Scientist: The target is a flavodoxin-like domain-containing protein from Lachnospiraceae; the sequence may be one domain of it.
Target sequence: MKYAVVYDSPTGNTKILAEEIKSCMDGQNGSTEECLYFGEPVPDEGFMEKLSEAEMIFAGFWTDKGDSGAKLAGFLESLHSSRVFLFGTAGFGGSEEYFSRILERVVSHLPSDNTVAGRYMCQGKMPMTVRKRYEAMLEQDPEDKRMKAMIDNFDRALSHPDSADLEKLRSILSAL
Starting binder, 63 residues: QELSEVVEKALESIKNNDSSDEIEAKLIGFDPKDILKYLKKQDSKEADFLFIFVLMMYFKTYQ

Predicted complex (target, then binder):
């Protein structure tokens, strides 16, 4: 199978997932998989022509205000008649409903002639400046339950994406 | 516009799965701390989403 992995990963979290996808595809029985492209979107016709040969496009996003980042959204909007696997990371990992809503927004960028072959999200680590911001807000209102939960979430996210996240991803990929 | 009206409109936009730009436009001009404080009165999935949204929109220095 000819495939491509196209991702936007300013902090590196989504790149960890992208690398695992490539490792899984290259290591499967019958190693007939061909990676046509691995990297960030490139806005030129040579890039899009190469992607037209892909039987599967793995598209990776980081979460920006409940949606993908603009770079990946623009890439998704340019896709036609493609099979797409969506993968992404978010700093907040408190519910499957949160991930589902983000994925619905991300899918909305794909023209309707595309097929969503699968999807996966996990938590990703955030920089310490985020925790400092949350701590400052909690100092102003020490009984803020949501802010306490955001600090707890930050601390859980520090190890993510982790080996369990990658194993779930591999399990989903093996079932394609 | 009153803060309460703006927050309630943003919550409705979230319920209707409106775009992030549409949600953000409703919140422009309001202090994020006041929005987050108002949300303490709300116990809904939409309020949880909006809380995270406001943190990312106004305090996005961590990205």
């Amino acid at each position: 199978m000819k495939y491509a992995v196209v991702y936007d990963s300013p902090t590196g979290n989504t790149k960890i997932l992208a690398e695992e996808i490539k490792s899984c595809m290259d290591g499967q029985n019958g190693s007939t998989e061909e990676c046509l492209y691995f990297g960030e979107p490139v806005p030129d016709e040579g890039f899009m022509e190469k992607l037209s040969e892909a039987e599967m496009i793995f598209a990776g996003f980081w979460t920006d205000k409940g949606d993908s980042g603009a770079k990946l959204a623009g890439f998704l909007e340019s896709l036609h008649s493609s099979r797409v696997f969506l993968f992404g990371t978010a700093g907040f990992g408190g519910s499957e409903e949160y991930f589902s809503r983000i994925l619905e927004r991300v899918v909305s960028h794909l023209p309707s002639d595309n097929t969503v072959a699968g999807r996966y999200m996990c938590q990703g680590k955030m920089p310490m400046t985020v925790r400092k911001r949350y701590e400052a807000m909690l100092e102003q209102d020490p009984e803020d339950k949501r802010m306490k939960a955001m600090i707890d979430n930050f601390d859980r996210a520090l190890s993510h994406p982790d080996s369990a996240d990658l194993e779930k991803l591999r399990s989903i990929l093996s079932a394609l | 516009q009153e803060l309460s009206e703006v927050v309630e409109k943003a919550l409705e936009s979230i319920k209707n799965n409106d775009s992030s730009d549409e949600i953000e436009a409703k919140l422009i001009g309001f202090d994020p701390k006041d929005i987050l404080k108002y949300l303490k009165k709300q116990d809904s999935k939409e309020a949880d989403f909006l809380f995270i949204f406001v943190l990312m929109m106004y305090f996005k220095t961590y990205q």
Every structure and every binding outcome we discuss is computed from models of the two proteins together, not measured. First round: M56->Q, in the binder's helix 4. How would it change the binder's engagement with the target?

Colleague: It is predicted to strengthen engagement, so Q56 is carried forward and this becomes the current lead. M56 lies against the target's T63, D64 and K65. Q56 keeps D64 and K65, and its side chain adds a hydrogen bond to the backbone of K65. A polar side chain probably suits this polar stretch better than methionine's greasy one. Elsewhere, the binder's N17 gains a hydrogen bond to the target's E104, while K33 loses one to Q140.

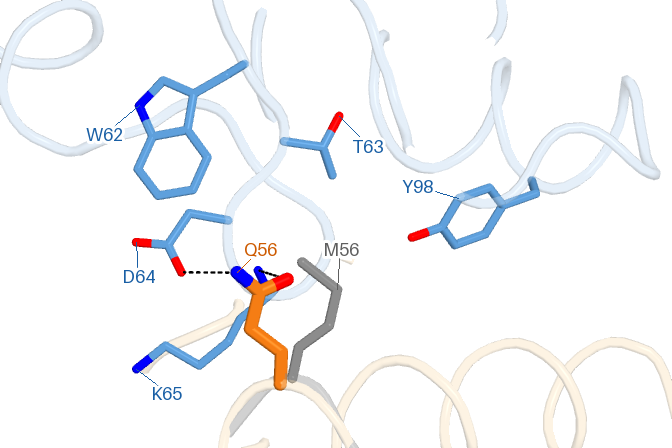
M56->Q close up, with the old side chain in gray, the new one in orange and the target's W62, T63, D64, K65 and Y98 in blue. Each close-up shows one of several predicted models, with close polar atoms joined by dashes; the description keeps to bonds found in a majority of the models.

Scientist: Next, K45->E, at the start of helix 4. How does reversing that charge alter the way the binder recognises the target?

Colleague: Predicted recognition is essentially unchanged, and the current lead stays. K45 sits against the target's E97, an oppositely charged neighbour. E45 still touches E97 but now forms a salt bridge with the target's R101. One favourable charge pairing seems to replace another, which may be why little is gained. The binder's N17 also loses its hydrogen bond to E104.

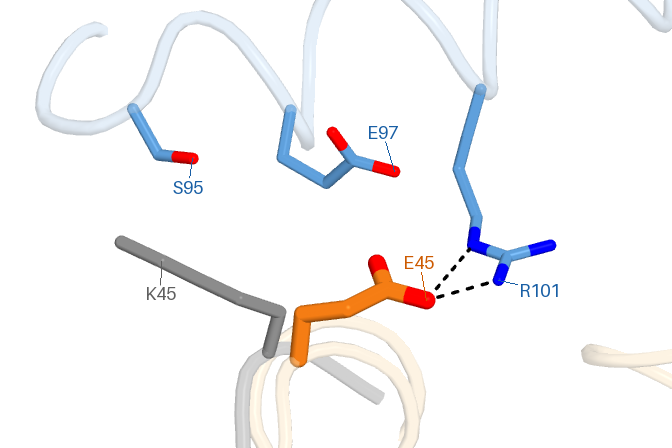
K45->E close up, with the target's S95, E97 and R101.

Scientist: Now two edits at once: F51->M in helix 4 and Y62->W in the loop near the binder's end. Would the complex be more or less stable?

Colleague: Less stable, by prediction, so neither edit is kept. F51 rests against the target's R146, M147 and M150; M51 loses M147, and so does the neighbouring L55. Y62 lies against the target's W62, whereas the new tryptophan makes only slight contact with W62, M126 and P127. Both sites lose something, so this round can't say which edit costs more.

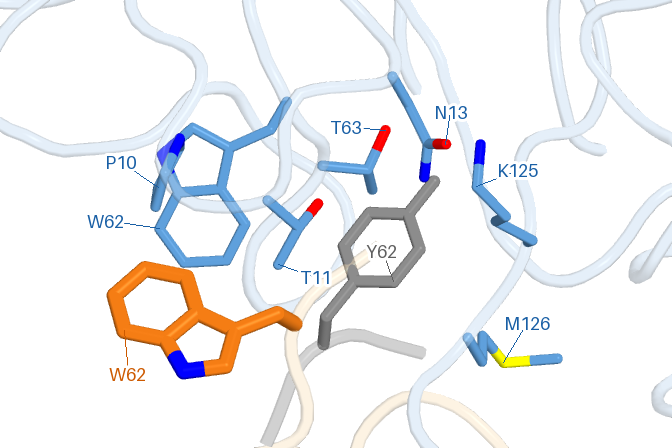
Y62->W close up, with the target's P10, T11, N13, W62, T63, K125 and M126.

Scientist: Take the loop position alone, then: Y62->K. Which direction does the affinity move?

Colleague: Nowhere much; the predicted affinity stays put, and so does the current lead. Y62's contact with the target's W62 disappears, and K62 settles on nothing in its place. The binder's K40 also stops touching D144. Since losing the tyrosine's contact costs so little, that contact probably contributes little here.

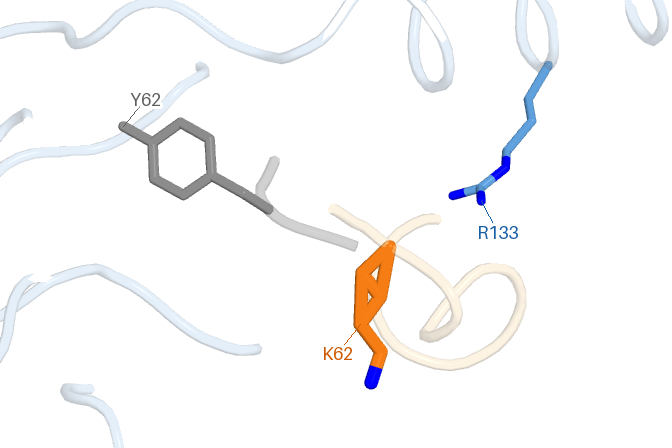
Y62->K close up, with the old binder laid onto the new pose and the target's R133 drawn.

Scientist: And Y62->V, a small greasy side chain in the same loop? Is that variant going to bind the target worse?

Colleague: No, about equally, according to the prediction. The current lead is kept. V62, like K62, gives up the target's W62 and finds no lasting partner. A charged residue and a greasy one come out alike, which suggests the end of the chain is tolerant at this position.

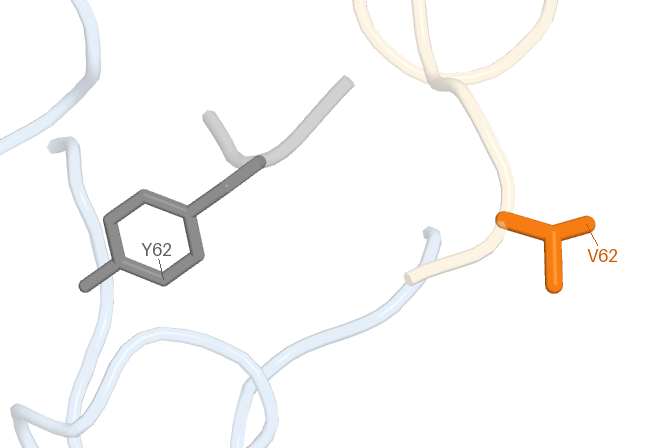
Y62->V close up, with the old binder laid onto the new pose and no target residue close enough to be drawn.

Scientist: Moving to helix 3: L39->V trims a side chain slightly. How would it change engagement?

Colleague: It is predicted to weaken engagement, so L39 stays. The puzzle is that the direct contact survives: residue 39 bonds to the target's R146 through its own backbone, before and after. The losses are elsewhere. D18's backbone bond to R105, E46's salt bridge with R101 and F49's contact with G66 all go, while Q56 gains a hydrogen bond to Y98. The contacts don't show how the smaller side chain would cause this.

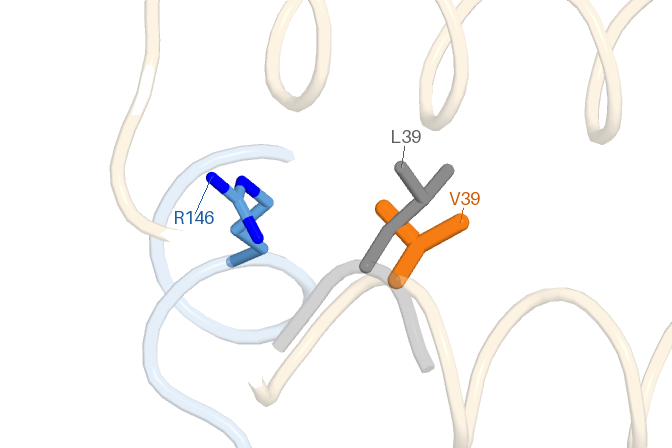
L39->V close up, with the target's R146.

Scientist: Back to helix 4, with F49->Q. How does that alter recognition of the target?

Colleague: Recognition is predicted to worsen, and F49 remains in the current lead. F49 spreads over the target's G66, Y98, R101 and R105. Q49 keeps only R101, with a hydrogen bond to it. That polar contact apparently doesn't make up for the lost packing, notably against the aromatic Y98. The binder's I52 lets go of Y98 too.

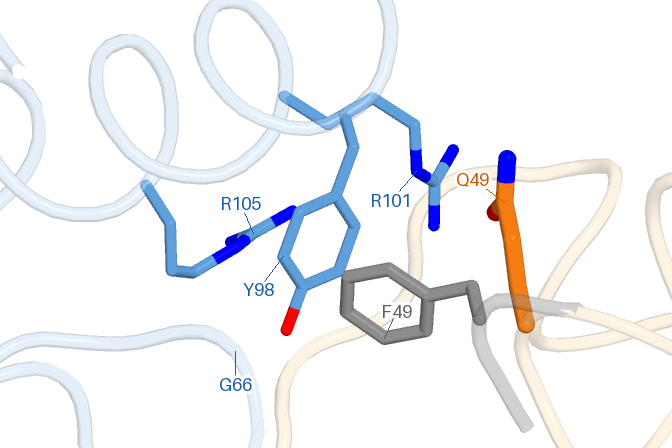
F49->Q close up, with the target's G66, Y98, R101 and R105.

Scientist: What if the ring stays and only a hydroxyl is added: F49->Y? More stable or less?

Colleague: About equally stable, by prediction, so the current lead doesn't change. Y49 still lies against the target's Y98 and R101, and it gains a hydrogen bond to R101. It gives up G66 and R105, and E46 loses its salt bridge with R101. Keeping an aromatic surface against Y98 may be what holds this variant level.

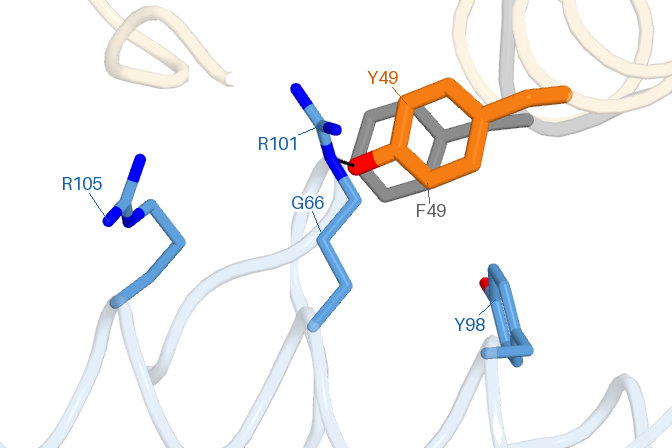
F49->Y close up, with the target's G66, Y98, R101 and R105.

Scientist: Further along helix 4, F59->V swaps a ring for a small branched side chain. Which way does affinity go?

Colleague: It is expected to stay where it is, and F59 is retained. F59 touches the target's R133, Y134 and M137, and its backbone bonds to R133. V59 keeps that bond, along with R133 and Y134, and exchanges M137 for V130. A smaller greasy side chain seems to be enough here.

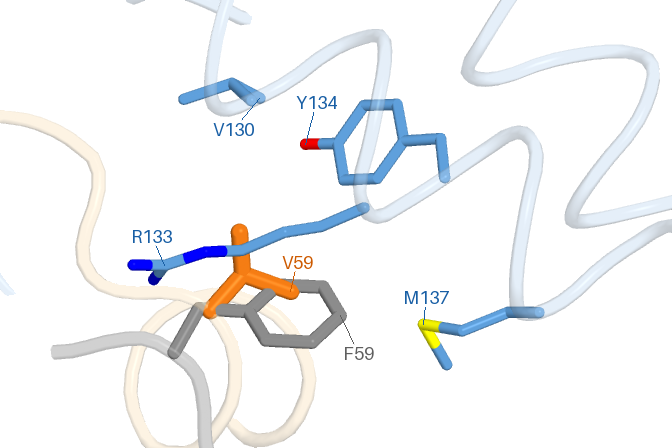
F59->V close up, with the target's V130, R133, Y134 and M137.

Scientist: Try the same swap at the earlier site, F49->V. Is it going to bind worse?

Colleague: No, about equally, on the prediction, and the current lead holds. V49 gives up the target's G66 and R105 but still rests against Y98 and R101. So a ring isn't strictly needed; greasy contact with Y98 may do. E24 no longer lies against K65, and E46's salt bridge with R101 is lost, without a clear penalty.

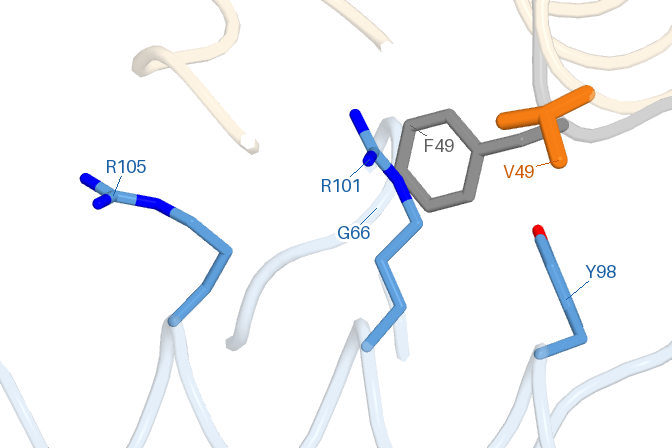
F49->V close up, with the target's G66, Y98, R101 and R105.

Scientist: Another pair: I14->W in helix 1 and Q42->Y in the loop before helix 4. How would they change engagement?

Colleague: They are predicted to strengthen it, so both are carried forward in a new current lead. I14 offers only a backbone hydrogen bond to the target's R101. W14 covers G66, Y98 and R105, and its backbone bonds to R105 instead. Residue 42 has the same backbone bond to R146 before and after. The visible gain is at W14, plausibly from its large aromatic surface, but the edits came together, so neither can claim the credit.

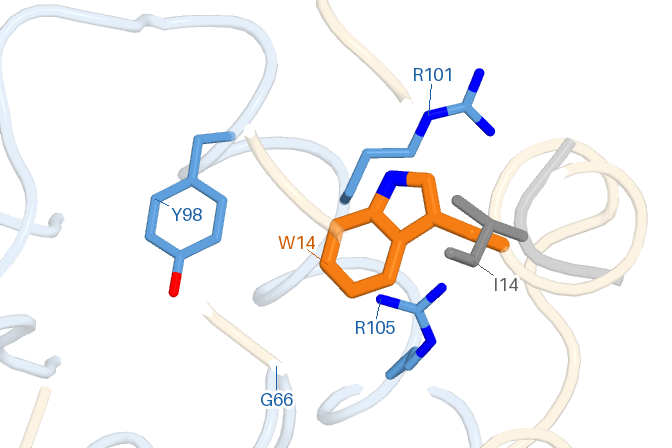
I14->W close up, with the target's G66, Y98, R101 and R105.

Scientist: Building on that, K15->L in helix 1 with F51->H in helix 4. Does recognition improve or worsen?

Colleague: It worsens, by prediction, and both edits are dropped. L15 keeps the backbone bond to the target's R101 that K15 makes. H51 holds on to R146 and M147 but loses M150. A smaller, more polar ring may suit those methionines less well, though K15->L can't be cleared of blame.

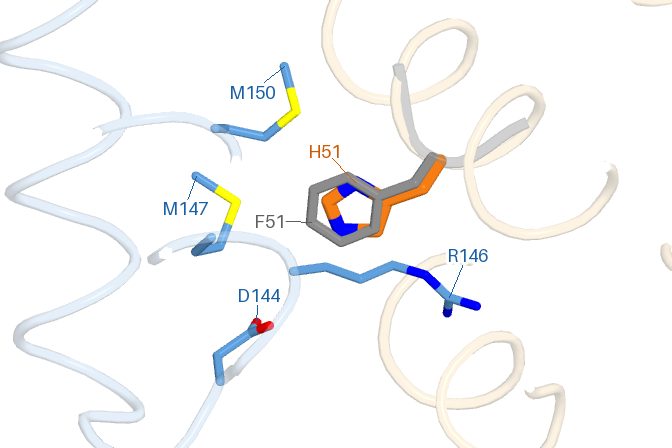
F51->H close up, with the target's D144, R146, M147 and M150.

Scientist: Two more in helix 4: F49->E with F51->Y. More stable or less?

Colleague: About equally stable, as modelled, so the current lead stands. F49 touches the target's E97 and Y98; E49 keeps Y98 and adds a salt bridge with R101. Y51 keeps all of F51's contacts, R146, M147 and M150, and gains a hydrogen bond to D144. Against that, W14 loses its backbone bond to R105. The gains and losses may roughly cancel.

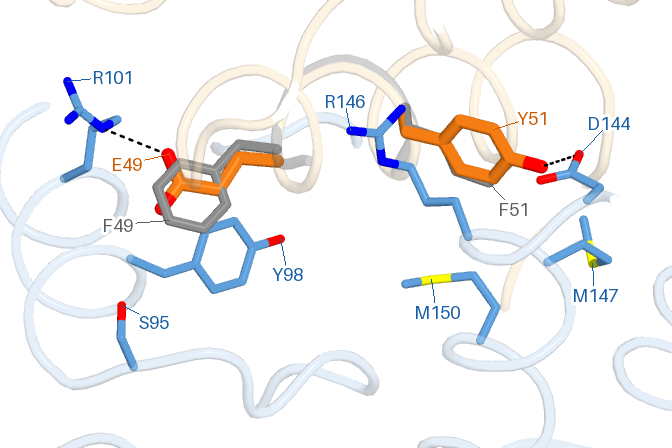
F51->Y and F49->E close up, with the target's S95, Y98, R101, D144, R146, M147 and M150.

Scientist: Near the binder's end, T61->I. Which direction does affinity move?

Colleague: Neither way to speak of, in the prediction; T61 stays. T61 only grazes the target's V130 and R133, while I61 rests properly against V130, greasy on greasy. Q63 also gains contact with W62 and a side-chain bond to the backbone of T63. These extra contacts at the chain's end seem to be worth little.

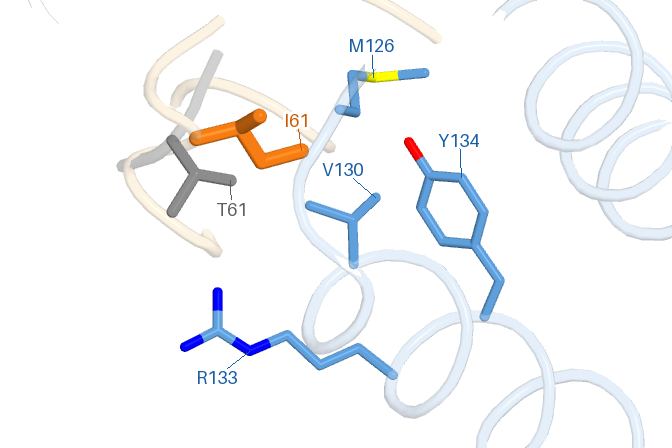
T61->I close up, with the target's M126, V130, R133 and Y134.

Scientist: F59->L, in helix 4. Is this one going to bind worse?

Colleague: No, about equally, as predicted, and the current lead is unchanged. L59 keeps the backbone bond to the target's R133 and the contacts with R133 and Y134. It loses M137, which the binder's Y58 picks up. As with valine, a greasy side chain without a ring appears sufficient.

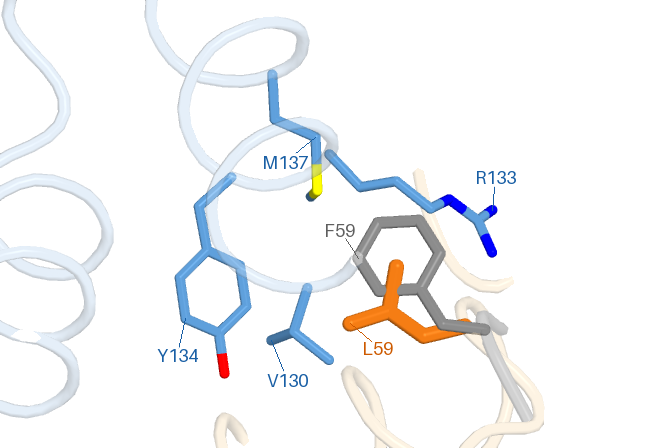
F59->L close up, with the target's V130, R133, Y134 and M137.

Scientist: Now the two residues just before it: M57->R and Y58->W. How do they change engagement?

Colleague: They are predicted to weaken it, and neither is kept. M57 lies against the target's K65. R57 still does, but brings a positive charge close to another, a likely cost. Y58 has only slight contact with M137, and W58 has none that lasts. W14's backbone bond to R105 is lost as well. The charge clash is the likelier culprit, but the pair isn't separated.

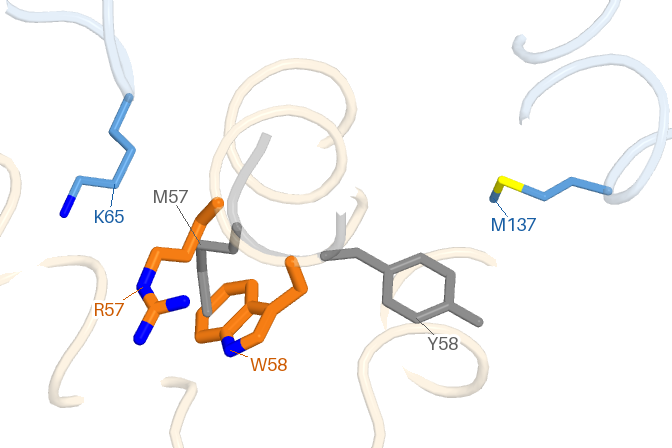
M57->R and Y58->W close up, with the target's K65 and M137.

Scientist: K15->H in helix 1 and D48->E in helix 4. How does the pair alter recognition?

Colleague: Recognition worsens, by prediction, so both are set aside. H15 preserves the backbone bond to the target's R101. D48 forms a salt bridge with R146; E48, with the same charge on a longer side chain, loses it and sits against F92 instead. I52 also drops Y98. The lost salt bridge is a plausible reason, though K15->H came along with it.

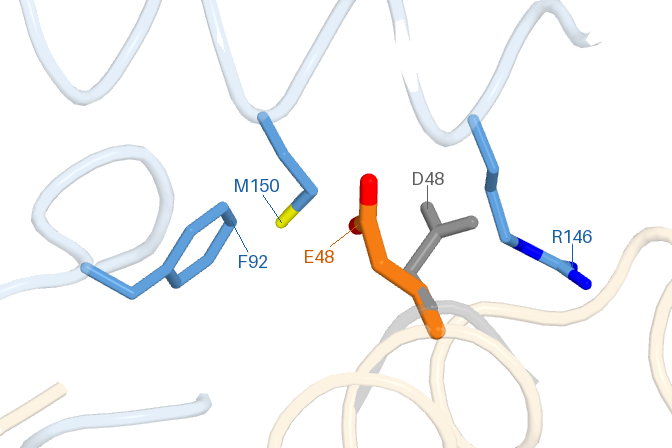
D48->E close up, with the target's F92, R146 and M150.

Scientist: And I23->E in helix 2 with K40->R in helix 3? More stable or less?

Colleague: Far less stable, by prediction, and the current lead remains. R40 actually looks well placed, with salt bridges to the target's D141 and D144, where K40 has one to D141. E23 loses I23's slight contact with R105. But the whole pose shifts, and W14 loses G66, Y98 and its backbone bond to R105. The contacts don't reveal which edit sets that off.

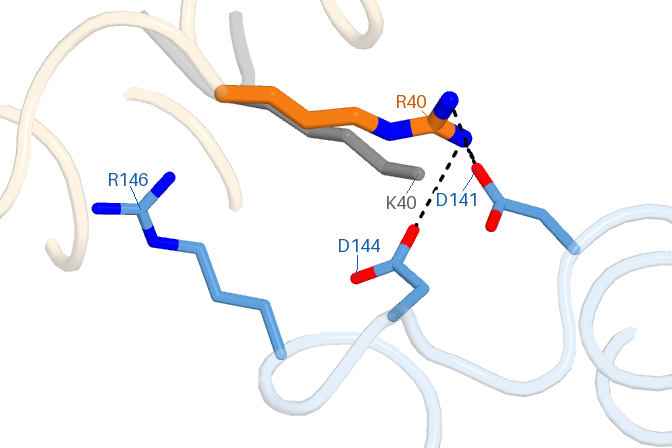
K40->R close up, with the target's D141, D144 and R146.

Scientist: So where does that leave the design?

Colleague: The best design is the start plus M56->Q, I14->W and Q42->Y. It is predicted to bind far better than the start, and its modelled pose is a confident one.
Final binder: QELSEVVEKALESWKNNDSSDEIEAKLIGFDPKDILKYLKKYDSKEADFLFIFVLQMYFKTYQ

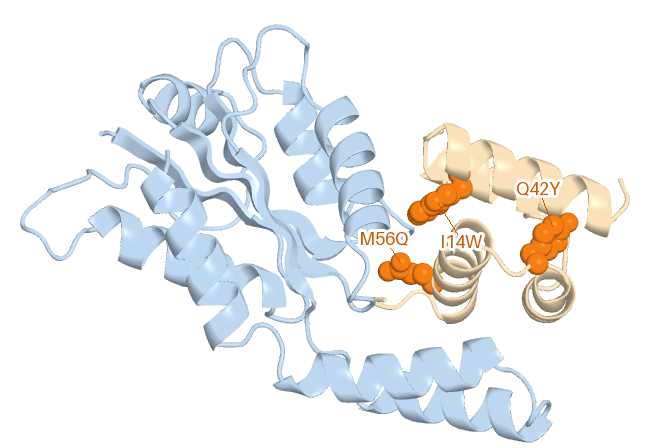
The whole final complex, with the target in pale blue, the binder in pale orange and the side chains that differ from the start as orange spheres.

Scientist: What does this target want from a binder?

Colleague: The predictions favor a polar side chain at 56, able to bond to the backbone around the target's K65. They favor W14 and Y42 as a pair, with the tryptophan covering G66, Y98 and R105. At 49, they favor whatever keeps contact with Y98: phenylalanine, tyrosine and valine all serve, glutamate held level alongside F51->Y, and glutamine, which lost Y98, fell behind.

At 51, a large aromatic facing R146, M147 and M150 looks safest; methionine and histidine came out worse, though always with a second edit. Position 59 needs only something greasy, and L39 is best left alone, for reasons the contacts don't show.

For charge, they favor keeping D48 opposite R146 and K40 opposite D141, and avoiding added positive charge beside K65, with the caution that those edits were tested only in pairs. Position 45 accepts either charge, and 61 and 62 matter little, so effort is better spent on the helices.